Side-chain swaps in an antibody against a nucleotidyl transferase domain

The target is a polymerase nucleotidyl transferase domain-containing protein, and the sequence used may be one domain of it. Its site spans helices, strands and loops, and mixes charged side chains with hydrophobic ones.

Target sequence: MGLEENIDQRLKRIKPTLQEKYHVSKIGYFGSFAREEQTEESDIDILVEFSKPIGLEFVSLKEYLEQELNRSVDLVTVKALKPQLKESILREVIYQ

The binder is an antibody Fv, numbered sequentially along each chain rather than by an antibody scheme.

Starting design: VH: QITLKESGPTLVKPTQTLTLTCTFSGFSLTNSLTGVSWIRQPPGKALEWLASIWRDDNKYYNPSLKSRLTVTKDTSKNQVVLTMTNMDPVDTATYYCARDGLTSLDYWGQGTLVTVSS VL: DIQMTQSPSSLSTSVGDRVTITCRASQDIDVYVAWYQQKPGKAPKLLIYDAGTLQSGVASRFSGSGSGTDFTFTISSLQPEDVATYFCQQVYSTSDTFGQGTKLEIK

Here is the predicted structure of the unmutated complex.
């Protein structure tokens, strides 16, 4: 079992840091990892919400997640989703 | 480098069906955040959005034209196909395809002029 | 269906002048507006998204502002190469809508 087996465990482990340092109120993954269609080259699509605005720390959060998940991360907020994407992504997302 | 190119007939007779192909490179429809949109522009007039297609066959159509439009994709060939039925001279326009995503339509093809006349 | 009313429809002004173009949405669309430049015979080029965010590689004399229903696009000092038609686009709904365009000319 490849990297997929660790995403739920890794997110659960780092969740206190996500909450305390990055002010993350909600985090989940979608896309190929949520559908179990990922390859060794697949990025992890992460959907996030914050308890307060974090500004430039968004880039730092993306880098932190990439380090902890050992893979490229496409990090996006619910507000940044275009309306044409929102329904399908919210239906498939797996929250932690 | 991201590019898109429209191909298909440049002259169509009234009532015929138009089929246009968008061939693109430098990106793919394999992630959930990127799509392709079709836009047309009659000579000297405004841009009019026609359709959008995203990864999981999520498709959206201009409501005023929905009954005449079909958009499909072939992800392995990096192609998106637009079909528009019952063409009329008022449909004469330059047709564009463009990459769609979080920053809206950030890369466009050069467009192809389609003339509808007998 | 969200309508975008763009004004003026055409504008003729001088090099170095400040240019202002507006779009009004038929409903509150937050900041979900993009602005495009289209030179004759060319495809549109994205300049501004999210009402005020400059696309990468776009000159700093271009700017945008607004939220809700009223949006403004500004060229701080018009250059000869800015002769073009400019369009706004709402991206708030699942059905994109463009303004009718503003043709900008130099006297």
């Amino acid at each position: 079992m490849g990297l997929e087996e660790n995403i739920d465990q890794r997110l659960k482990r780092i969740k206190p840091t996500l909450q305390e340092k990055y002010h993350v109120s909600k985090i989940g993954y979608f896309g190929s990892f949520a559908r179990e269609e990922q390859t060794e080259e697949s990025d992890i699509d992460i959907l996030v919400e914050f308890s307060k605005p974090i500004g430039l720390e968004f880039v730092s959060l993306k880098e932190y997640l990439e380090q902890e998940l050992n893979r490229s991360v496409d990090l996006v907020t619910v507000k940044a989703l275009k309306p044409q994407l929102k329904e399908s992504i919210l239906r498939e997302v797996i929250y932690q | 480098q991201i590019t898109l190119k429209e191909s298909g007939p440049t002259l169509v007779k009234p009532t015929q069906t138009l089929t246009l192909t968008c061939t693109f490179s430098g990106f793919s429809l394999t992630n959930s955040l990127t799509g392709v949109s079709w836009i047309r522009q009659p000579p000297g007039k405004a841009l009019e959005w026609l359709a959008s297609i995203w990864r999981d066959d999520n498709k959206y159509y201009n409501p005023s034209l929905k009954s005449r439009l079909t958009v499909t994709k072939d992800t392995s060939k990096n192609q998106v196909v637009l079909t528009m039925t019952n063409m009329d001279p008022v449909d004469t326009a330059t047709y564009y395809c463009a990459r769609d995503g979080l920053t809206s339509l950030d890369y466009w093809g050069q467009g192809t002029l389609v003339t509808v006349s007998s | 269906d969200i309508q975008m009313t763009q004004s003026p429809s055409s504008l003729s002004t001088s090099v170095g002048d400040r240019v202002t173009i507006t779009c009004r949405a038929s409903q509150d669309i937050d900041v979900y507006v993009a602005w495009y430049q289209q030179k004759p015979g060319k495809a549109p080029k994205l300049l501004i998204y999210d009402a005020g965010t400059l696309q990468s590689g776009v000159a700093s004399r271009f700017s945008g502002s607004g939220s809700g229903t009223d949006f403004t696009f500004t060229i701080s000092s018009l250059q000869p190469e800015d002769v073009a038609t400019y369009f706004c686009q709402q991206v708030y709904s699942t059905s994109d809508t463009f303004g009718q365009g503003t043709k900008l000319e130099i006297k």

All structures and changes in binding described here are computed predictions, not measurements. Each mutant is made from, and compared with, the best design so far, called the reference.

1. The first mutant combines heavy Y60K and heavy S104T. Heavy Y60, in CDR-H2, lies against target Q84 and hydrogen-bonds to its backbone, while heavy S104, in CDR-H3, grazes target K82. With both swaps installed, the antibody is predicted to be an inferior binder, so the start remains the reference. The mutant cannot be placed reliably on the target. Losing the tyrosine's contacts may matter, but the two effects cannot be separated.

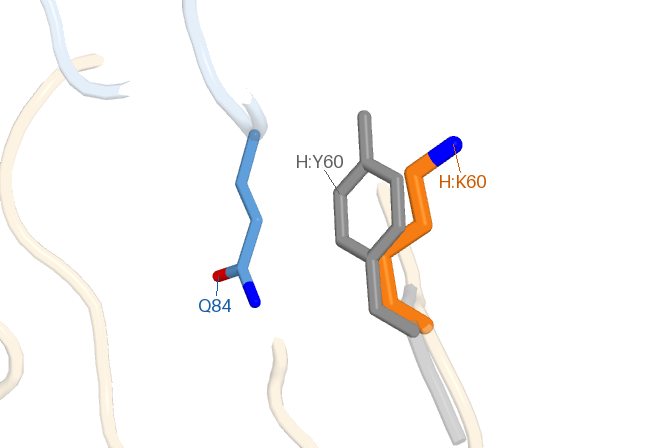
Heavy Y60K is laid onto the earlier design's pose beside target Q84, with the old side chain gray, the new one orange and the target's residues blue. Each close-up shows one of several predicted models, with close polar atoms joined by dashes; the description keeps to bonds found in a majority of the models.

2. Heavy G101I puts a branched side chain on a CDR-H3 glycine that only brushes target K82. The swap is computed to reduce affinity and is dropped. No dependable pose emerges, though the loop may need glycine's small size or backbone freedom.

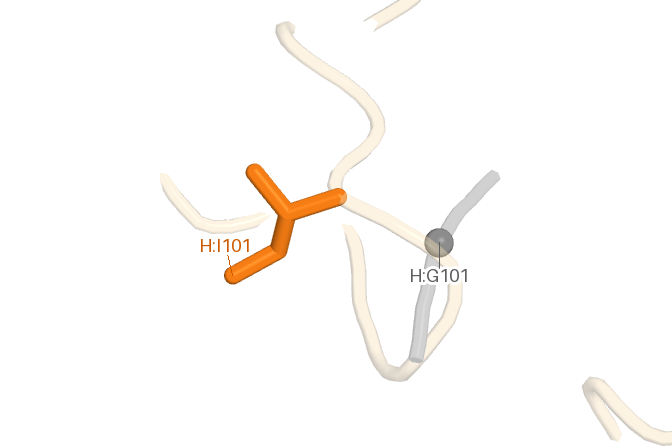
Heavy G101I is shown with no target residue close enough to draw.

3. Heavy R55Y replaces a CDR-H2 arginine that forms a salt bridge with target E37 but also sits near the like charge of target R35. The prediction is a regression from the reference, and the arginine stays. The mutant's pose is uncertain. Perhaps losing the bridge costs more than removing the repulsion saves.

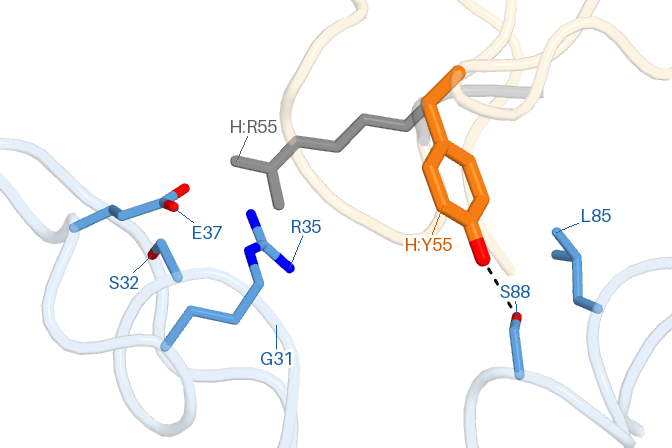
Heavy R55Y is shown among target G31, S32, R35, E37, L85 and S88.

4. Heavy T34R lengthens a CDR-H1 residue that has no steady contact with the target. With it installed, the antibody is expected to be a superior binder, and it becomes the reference. Heavy R34 forms salt bridges with target D45 and D74, and the pose shifts. Heavy R99 now also pairs with target D74, heavy L33 meets target I89, and the heavy N31 backbone hydrogen-bonds to target R35. Heavy W54 leaves target Q84, and heavy D56 loses both its bridge to target R35 and its closeness to the like charge of target E92. The gain probably comes from bringing positive charge to aspartates that threonine cannot reach.

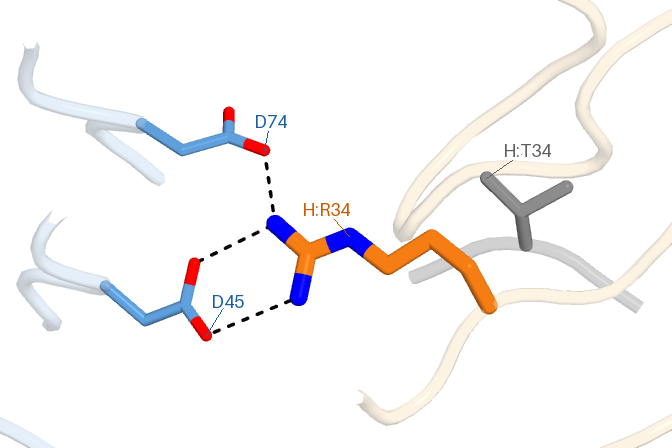
Heavy T34R is shown with target D45 and D74.

5. Light V31T exchanges a methyl for a hydroxyl on a CDR-L1 residue resting against target K79. In the modelled complex this greatly enhances affinity, and the mutant becomes the reference. Light T31 hydrogen-bonds to target K79 and light D30 gains a salt bridge to the same lysine, while light Y49 leaves target A80. A polar group of similar size likely suits the lysine's charged tip better.

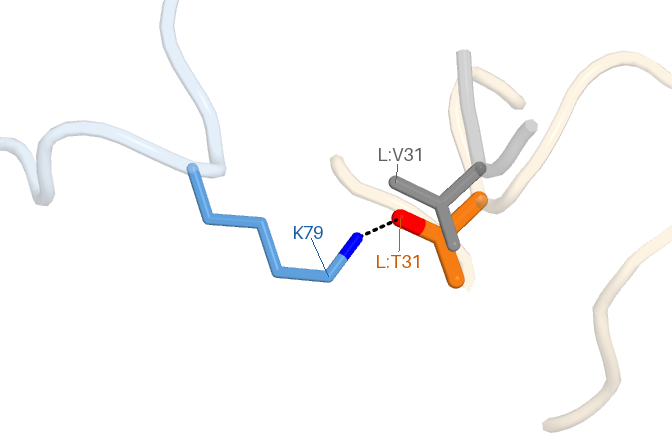
Light V31T is shown with target K79.

6. Heavy L33M alters the CDR-H1 leucine that leans on target I89. The prediction is essentially no change from the reference, which keeps its leucine. Methionine reaches target S88 and E92 as well as I89, but the cost of ordering a more flexible side chain may cancel the wider contact.

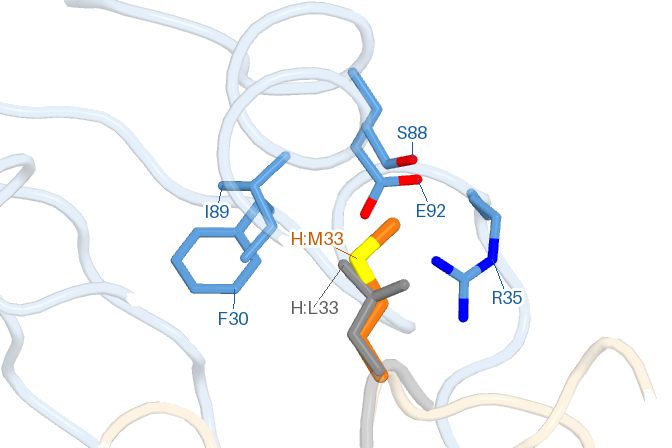
Heavy L33M is shown with target F30, R35, S88, I89 and E92.

7. Heavy L102I moves a branch point in CDR-H3, where the leucine nestles against target F30 and V76 and shares a backbone hydrogen bond with target K82. With isoleucine installed, the antibody is predicted to be a far inferior binder, so leucine stays. Isoleucine keeps the backbone bond and target F30 but trades target V76 for L85, and light Y49 returns to target A80. Since the two residues are isomers, shape appears to matter here beyond hydrophobicity.

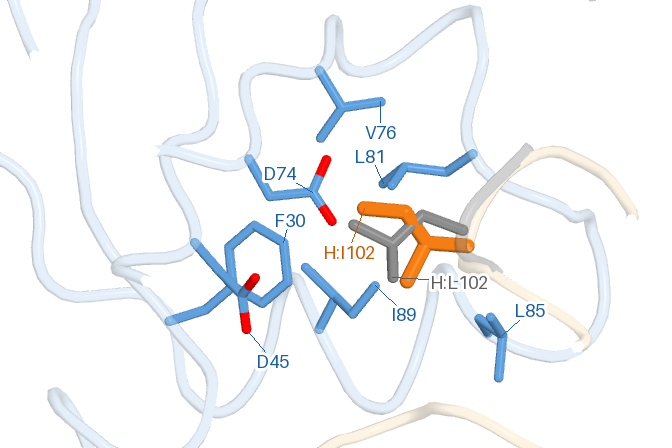
Heavy L102I is shown with target residues including F30, V76, L81 and L85.

8. Heavy W54Y shrinks a CDR-H2 aromatic residue that lies on target L85. This is computed to be an affinity-reducing swap and is not kept. Tyrosine gives up that contact and hydrogen-bonds to target K82, while heavy L102 picks up target L81. The new bond seemingly cannot replace the broad nonpolar face of tryptophan.

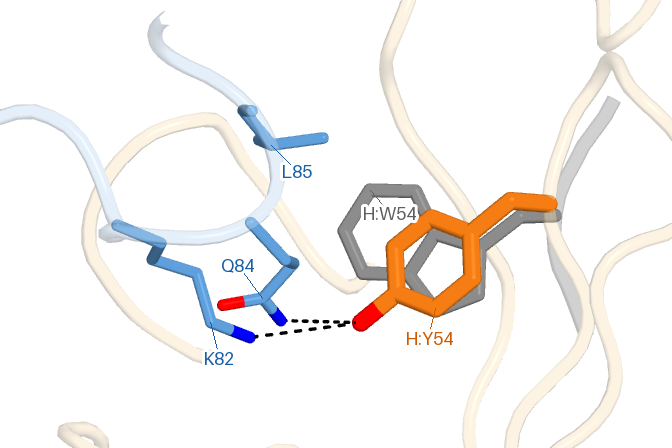
Heavy W54Y is shown with target K82, Q84 and L85.

9. Light D30Q removes the charge from the CDR-L1 aspartate paired with target K79. Predicted binding is about level with the reference, which stands. Glutamine makes no lasting contact, but light D50 takes over the salt bridge, which may explain why the loss is tolerated.

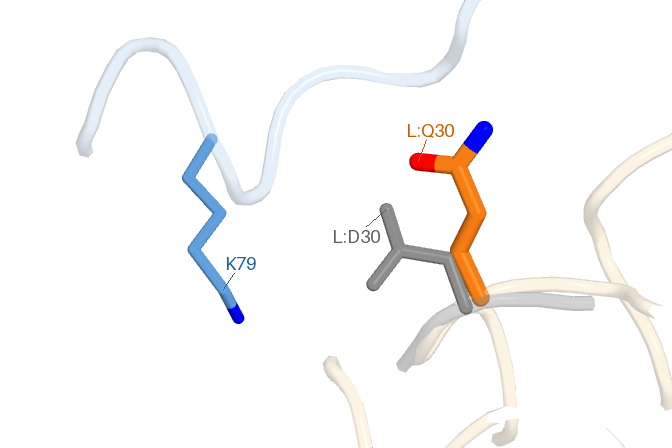
Light D30Q is shown with target K79.

10. Light T53I changes a CDR-L2 threonine that touches target F58. With it installed, the antibody is expected to be an equivalent binder, and the swap is not carried forward. Isoleucine touches the same ring, and light Y49 regains target A80. Extra hydrophobicity apparently adds little to a contact that threonine already makes.

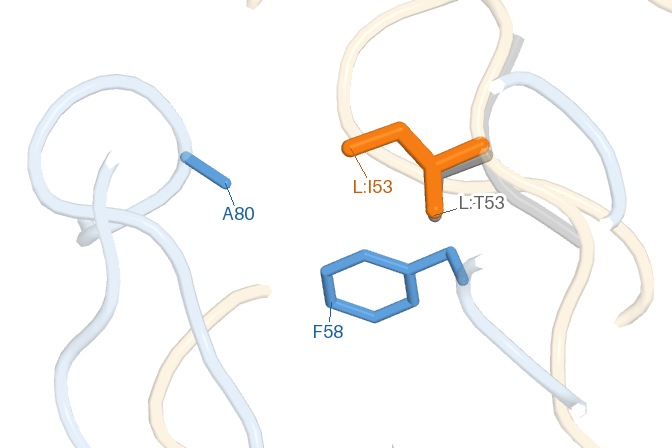
Light T53I is shown with target F58 and A80.

11. Heavy S104W places a large ring system where serine skims target K82. The model predicts a sharp reduction in affinity, and the serine is retained. There is no trustworthy pose to inspect, but tryptophan plausibly crowds the interface or distorts CDR-H3.

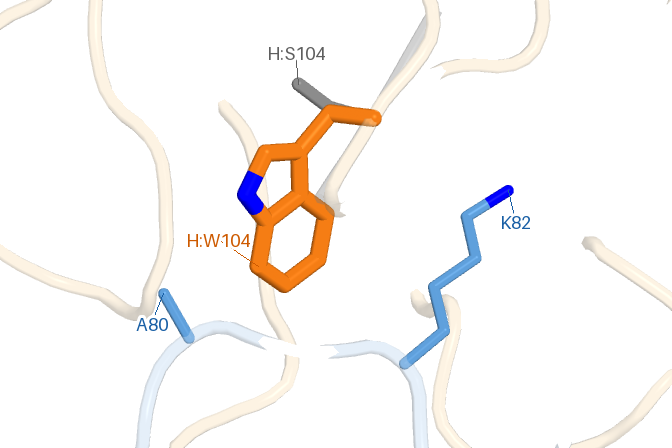
Heavy S104W is shown with target A80 and K82.

12. Heavy R99K comes together with light S56D. Heavy R99 forms a salt bridge with target D74, and light S56 sits against target K62. The pair is a predicted regression from the reference, and neither swap is kept. Light D56 gains a bridge to target K62 and light Y49 meets target A80, but heavy K99 holds no steady contact. The shorter lysine may give up more than the aspartate gains, although neither is tested alone.

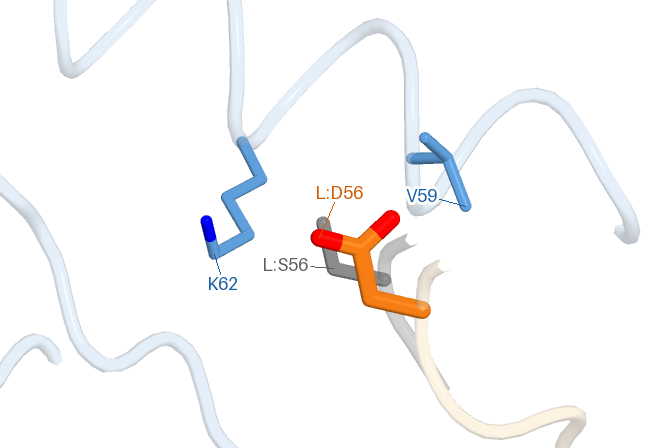
Light S56D is shown with target V59 and K62.

13. Heavy T103Y enlarges a CDR-H3 residue in contact with target A80. With tyrosine installed, the antibody is modelled as a much poorer binder, and the reference is unchanged. Yet the ring covers target V76 as well as A80. Heavy R55 also pairs with target E92, heavy L102 reaches target L81, and heavy N31 forms a backbone hydrogen bond with target S32. These added contacts do not explain the result.

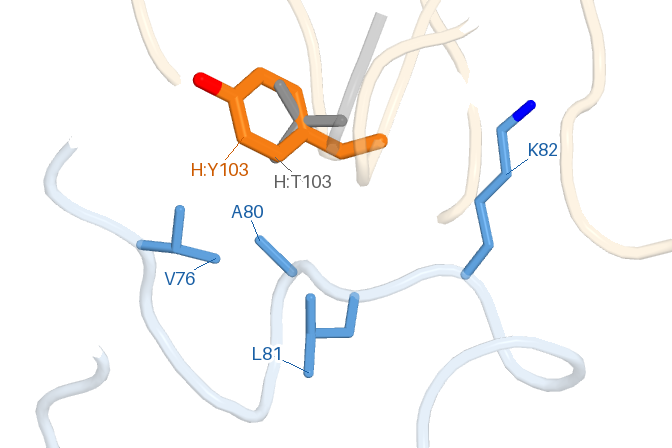
Heavy T103Y is shown with target V76, A80, L81 and K82.

14. Light D30Y and light T94L replace the aspartate bridged to target K79 and a CDR-L3 threonine lying against target Q84. The combination is computed to reduce affinity and is set aside. Light Y30 finds no steady partner, while light L94 stays on target Q84. Light D50 pairs with target K79, light Y92 meets target P83 and heavy L33 meets target F30. Light D30Q loses the same bridge without predicted harm, so tyrosine's bulk or the leucine is a likelier cause.

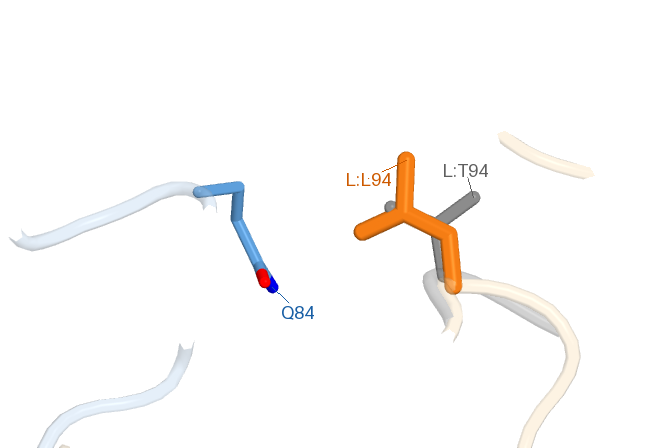
Light T94L is shown with target Q84.

15. Heavy G101K adds a long, charged side chain to the glycine, now in faint contact with target K82 and L85. The prediction is a large regression from the reference, so glycine stays. As with isoleucine here, the model settles on no clear pose. That such different side chains both fare badly suggests a need for space or for a backbone shape that glycine allows.

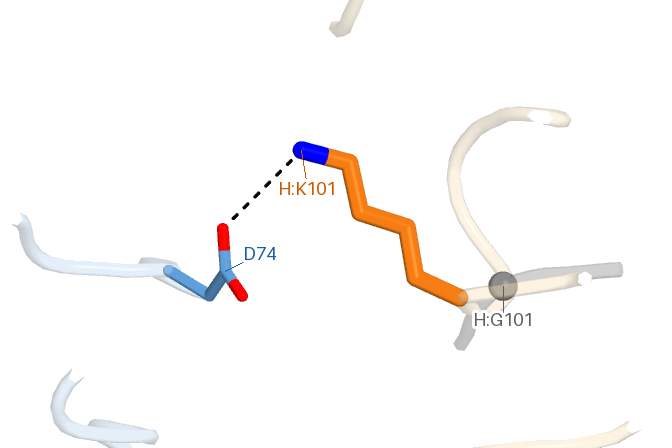
Heavy G101K is shown with target D74.

16. Heavy L33Y is paired with heavy R55Y. Heavy L33 rests on target I89, and heavy R55, no longer bridged to target E37, remains near the like charge of target R35. With both installed, the antibody is predicted to be a superior binder and becomes the reference. Heavy Y33 spreads across target F30, G31, L85, S88, I89 and E92, hydrogen-bonding to that glutamate, while heavy Y55 only grazes target L85 and S88. Heavy W54 adds target K82, and heavy L102 adds target L81. Fuller packing and relief of repulsion may both help. Heavy R55Y alone is unfavorable in the starting design, but there it has a salt bridge to lose, so neither swap can take sole credit.

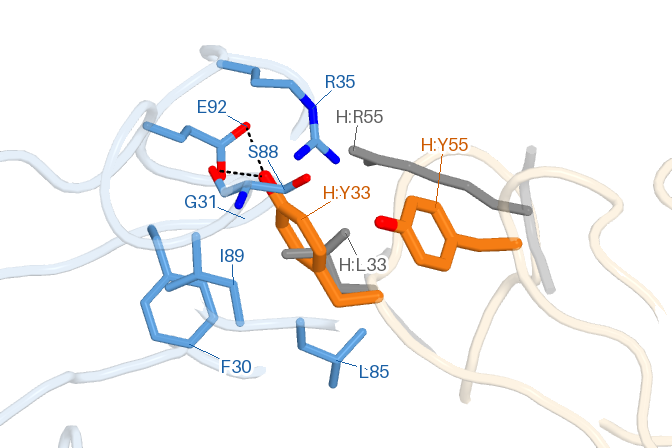
Heavy L33Y and heavy R55Y are shown with target F30, G31, R35, L85, S88, I89 and E92.

17. Heavy R34L puts a nonpolar residue in place of the arginine bridging target D45 and D74. In the modelled complex it reduces affinity, and arginine is kept. Leucine makes no steady contact. Heavy R99 loses its bridge to target D74 and heavy L102 leaves target L81, although heavy D106 is no longer near the like charge of target D74. Together with the earlier threonine, this suggests that the position needs both reach and positive charge.

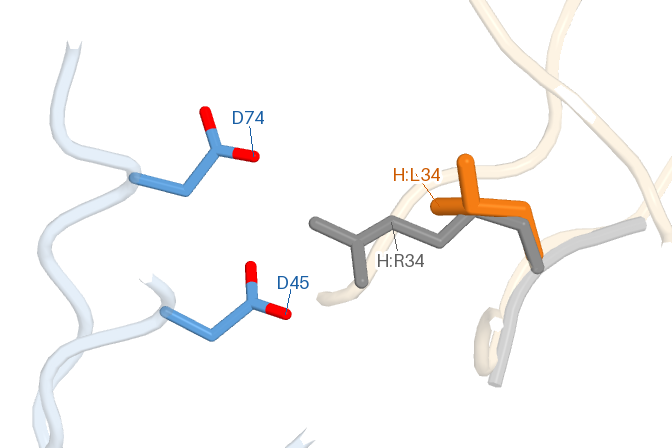
Heavy R34L is shown with target D45 and D74.

18. Heavy N58G removes a CDR-H2 side chain that has no stable target contact in the reference. The computed outcome is no appreciable change, and the reference stands. Glycine makes no steady contact either, so the position probably contributes little in this pose.

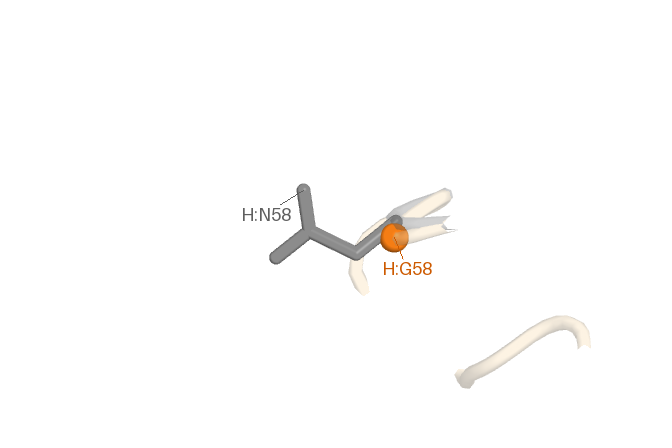
Heavy N58G is shown with no target residue near enough to draw.

The best design overall is mutant 16, which carries heavy L33Y, T34R and R55Y along with light V31T. It is predicted to bind far better than the start, and its interface is modelled with confidence.

Final design: VH: QITLKESGPTLVKPTQTLTLTCTFSGFSLTNSYRGVSWIRQPPGKALEWLASIWYDDNKYYNPSLKSRLTVTKDTSKNQVVLTMTNMDPVDTATYYCARDGLTSLDYWGQGTLVTVSS VL: DIQMTQSPSSLSTSVGDRVTITCRASQDIDTYVAWYQQKPGKAPKLLIYDAGTLQSGVASRFSGSGSGTDFTFTISSLQPEDVATYFCQQVYSTSDTFGQGTKLEIK

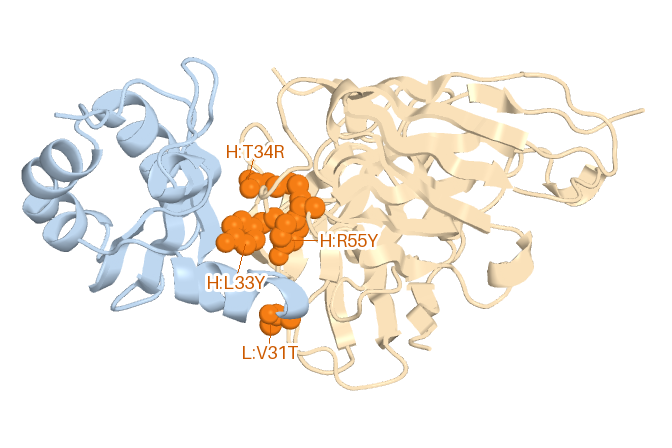
The whole final complex is shown with the target pale blue, the binder pale orange and the side chains that differ from the start as orange spheres.

The predictions favor a binder that meets target D45 and D74 with long, positive side chains, here heavy R34 supported by heavy R99. On the hydrophobic surface around target F30, V76, L85 and I89, they favor leucine at heavy 102, tryptophan at heavy 54, and tyrosine at heavy 33 in company with heavy Y55. Target K82 is held by a salt bridge from heavy D100, the backbone of heavy L102, and contact with heavy W54 and light V91, while light Y32 hydrogen-bonds to the target backbone nearby. Near target K79, a small polar threonine is favored over valine at light 31, although its hydrogen bond is not among the final model's steady contacts.

The predictions argue most strongly against adding bulk or changing shape in CDR-H3, from heavy G101 through S104. They are largely indifferent to the single swaps tried at light 30, light 53 and heavy 58. Added contacts alone do not ensure better predicted binding: this target appears to want matched charge and a close fit.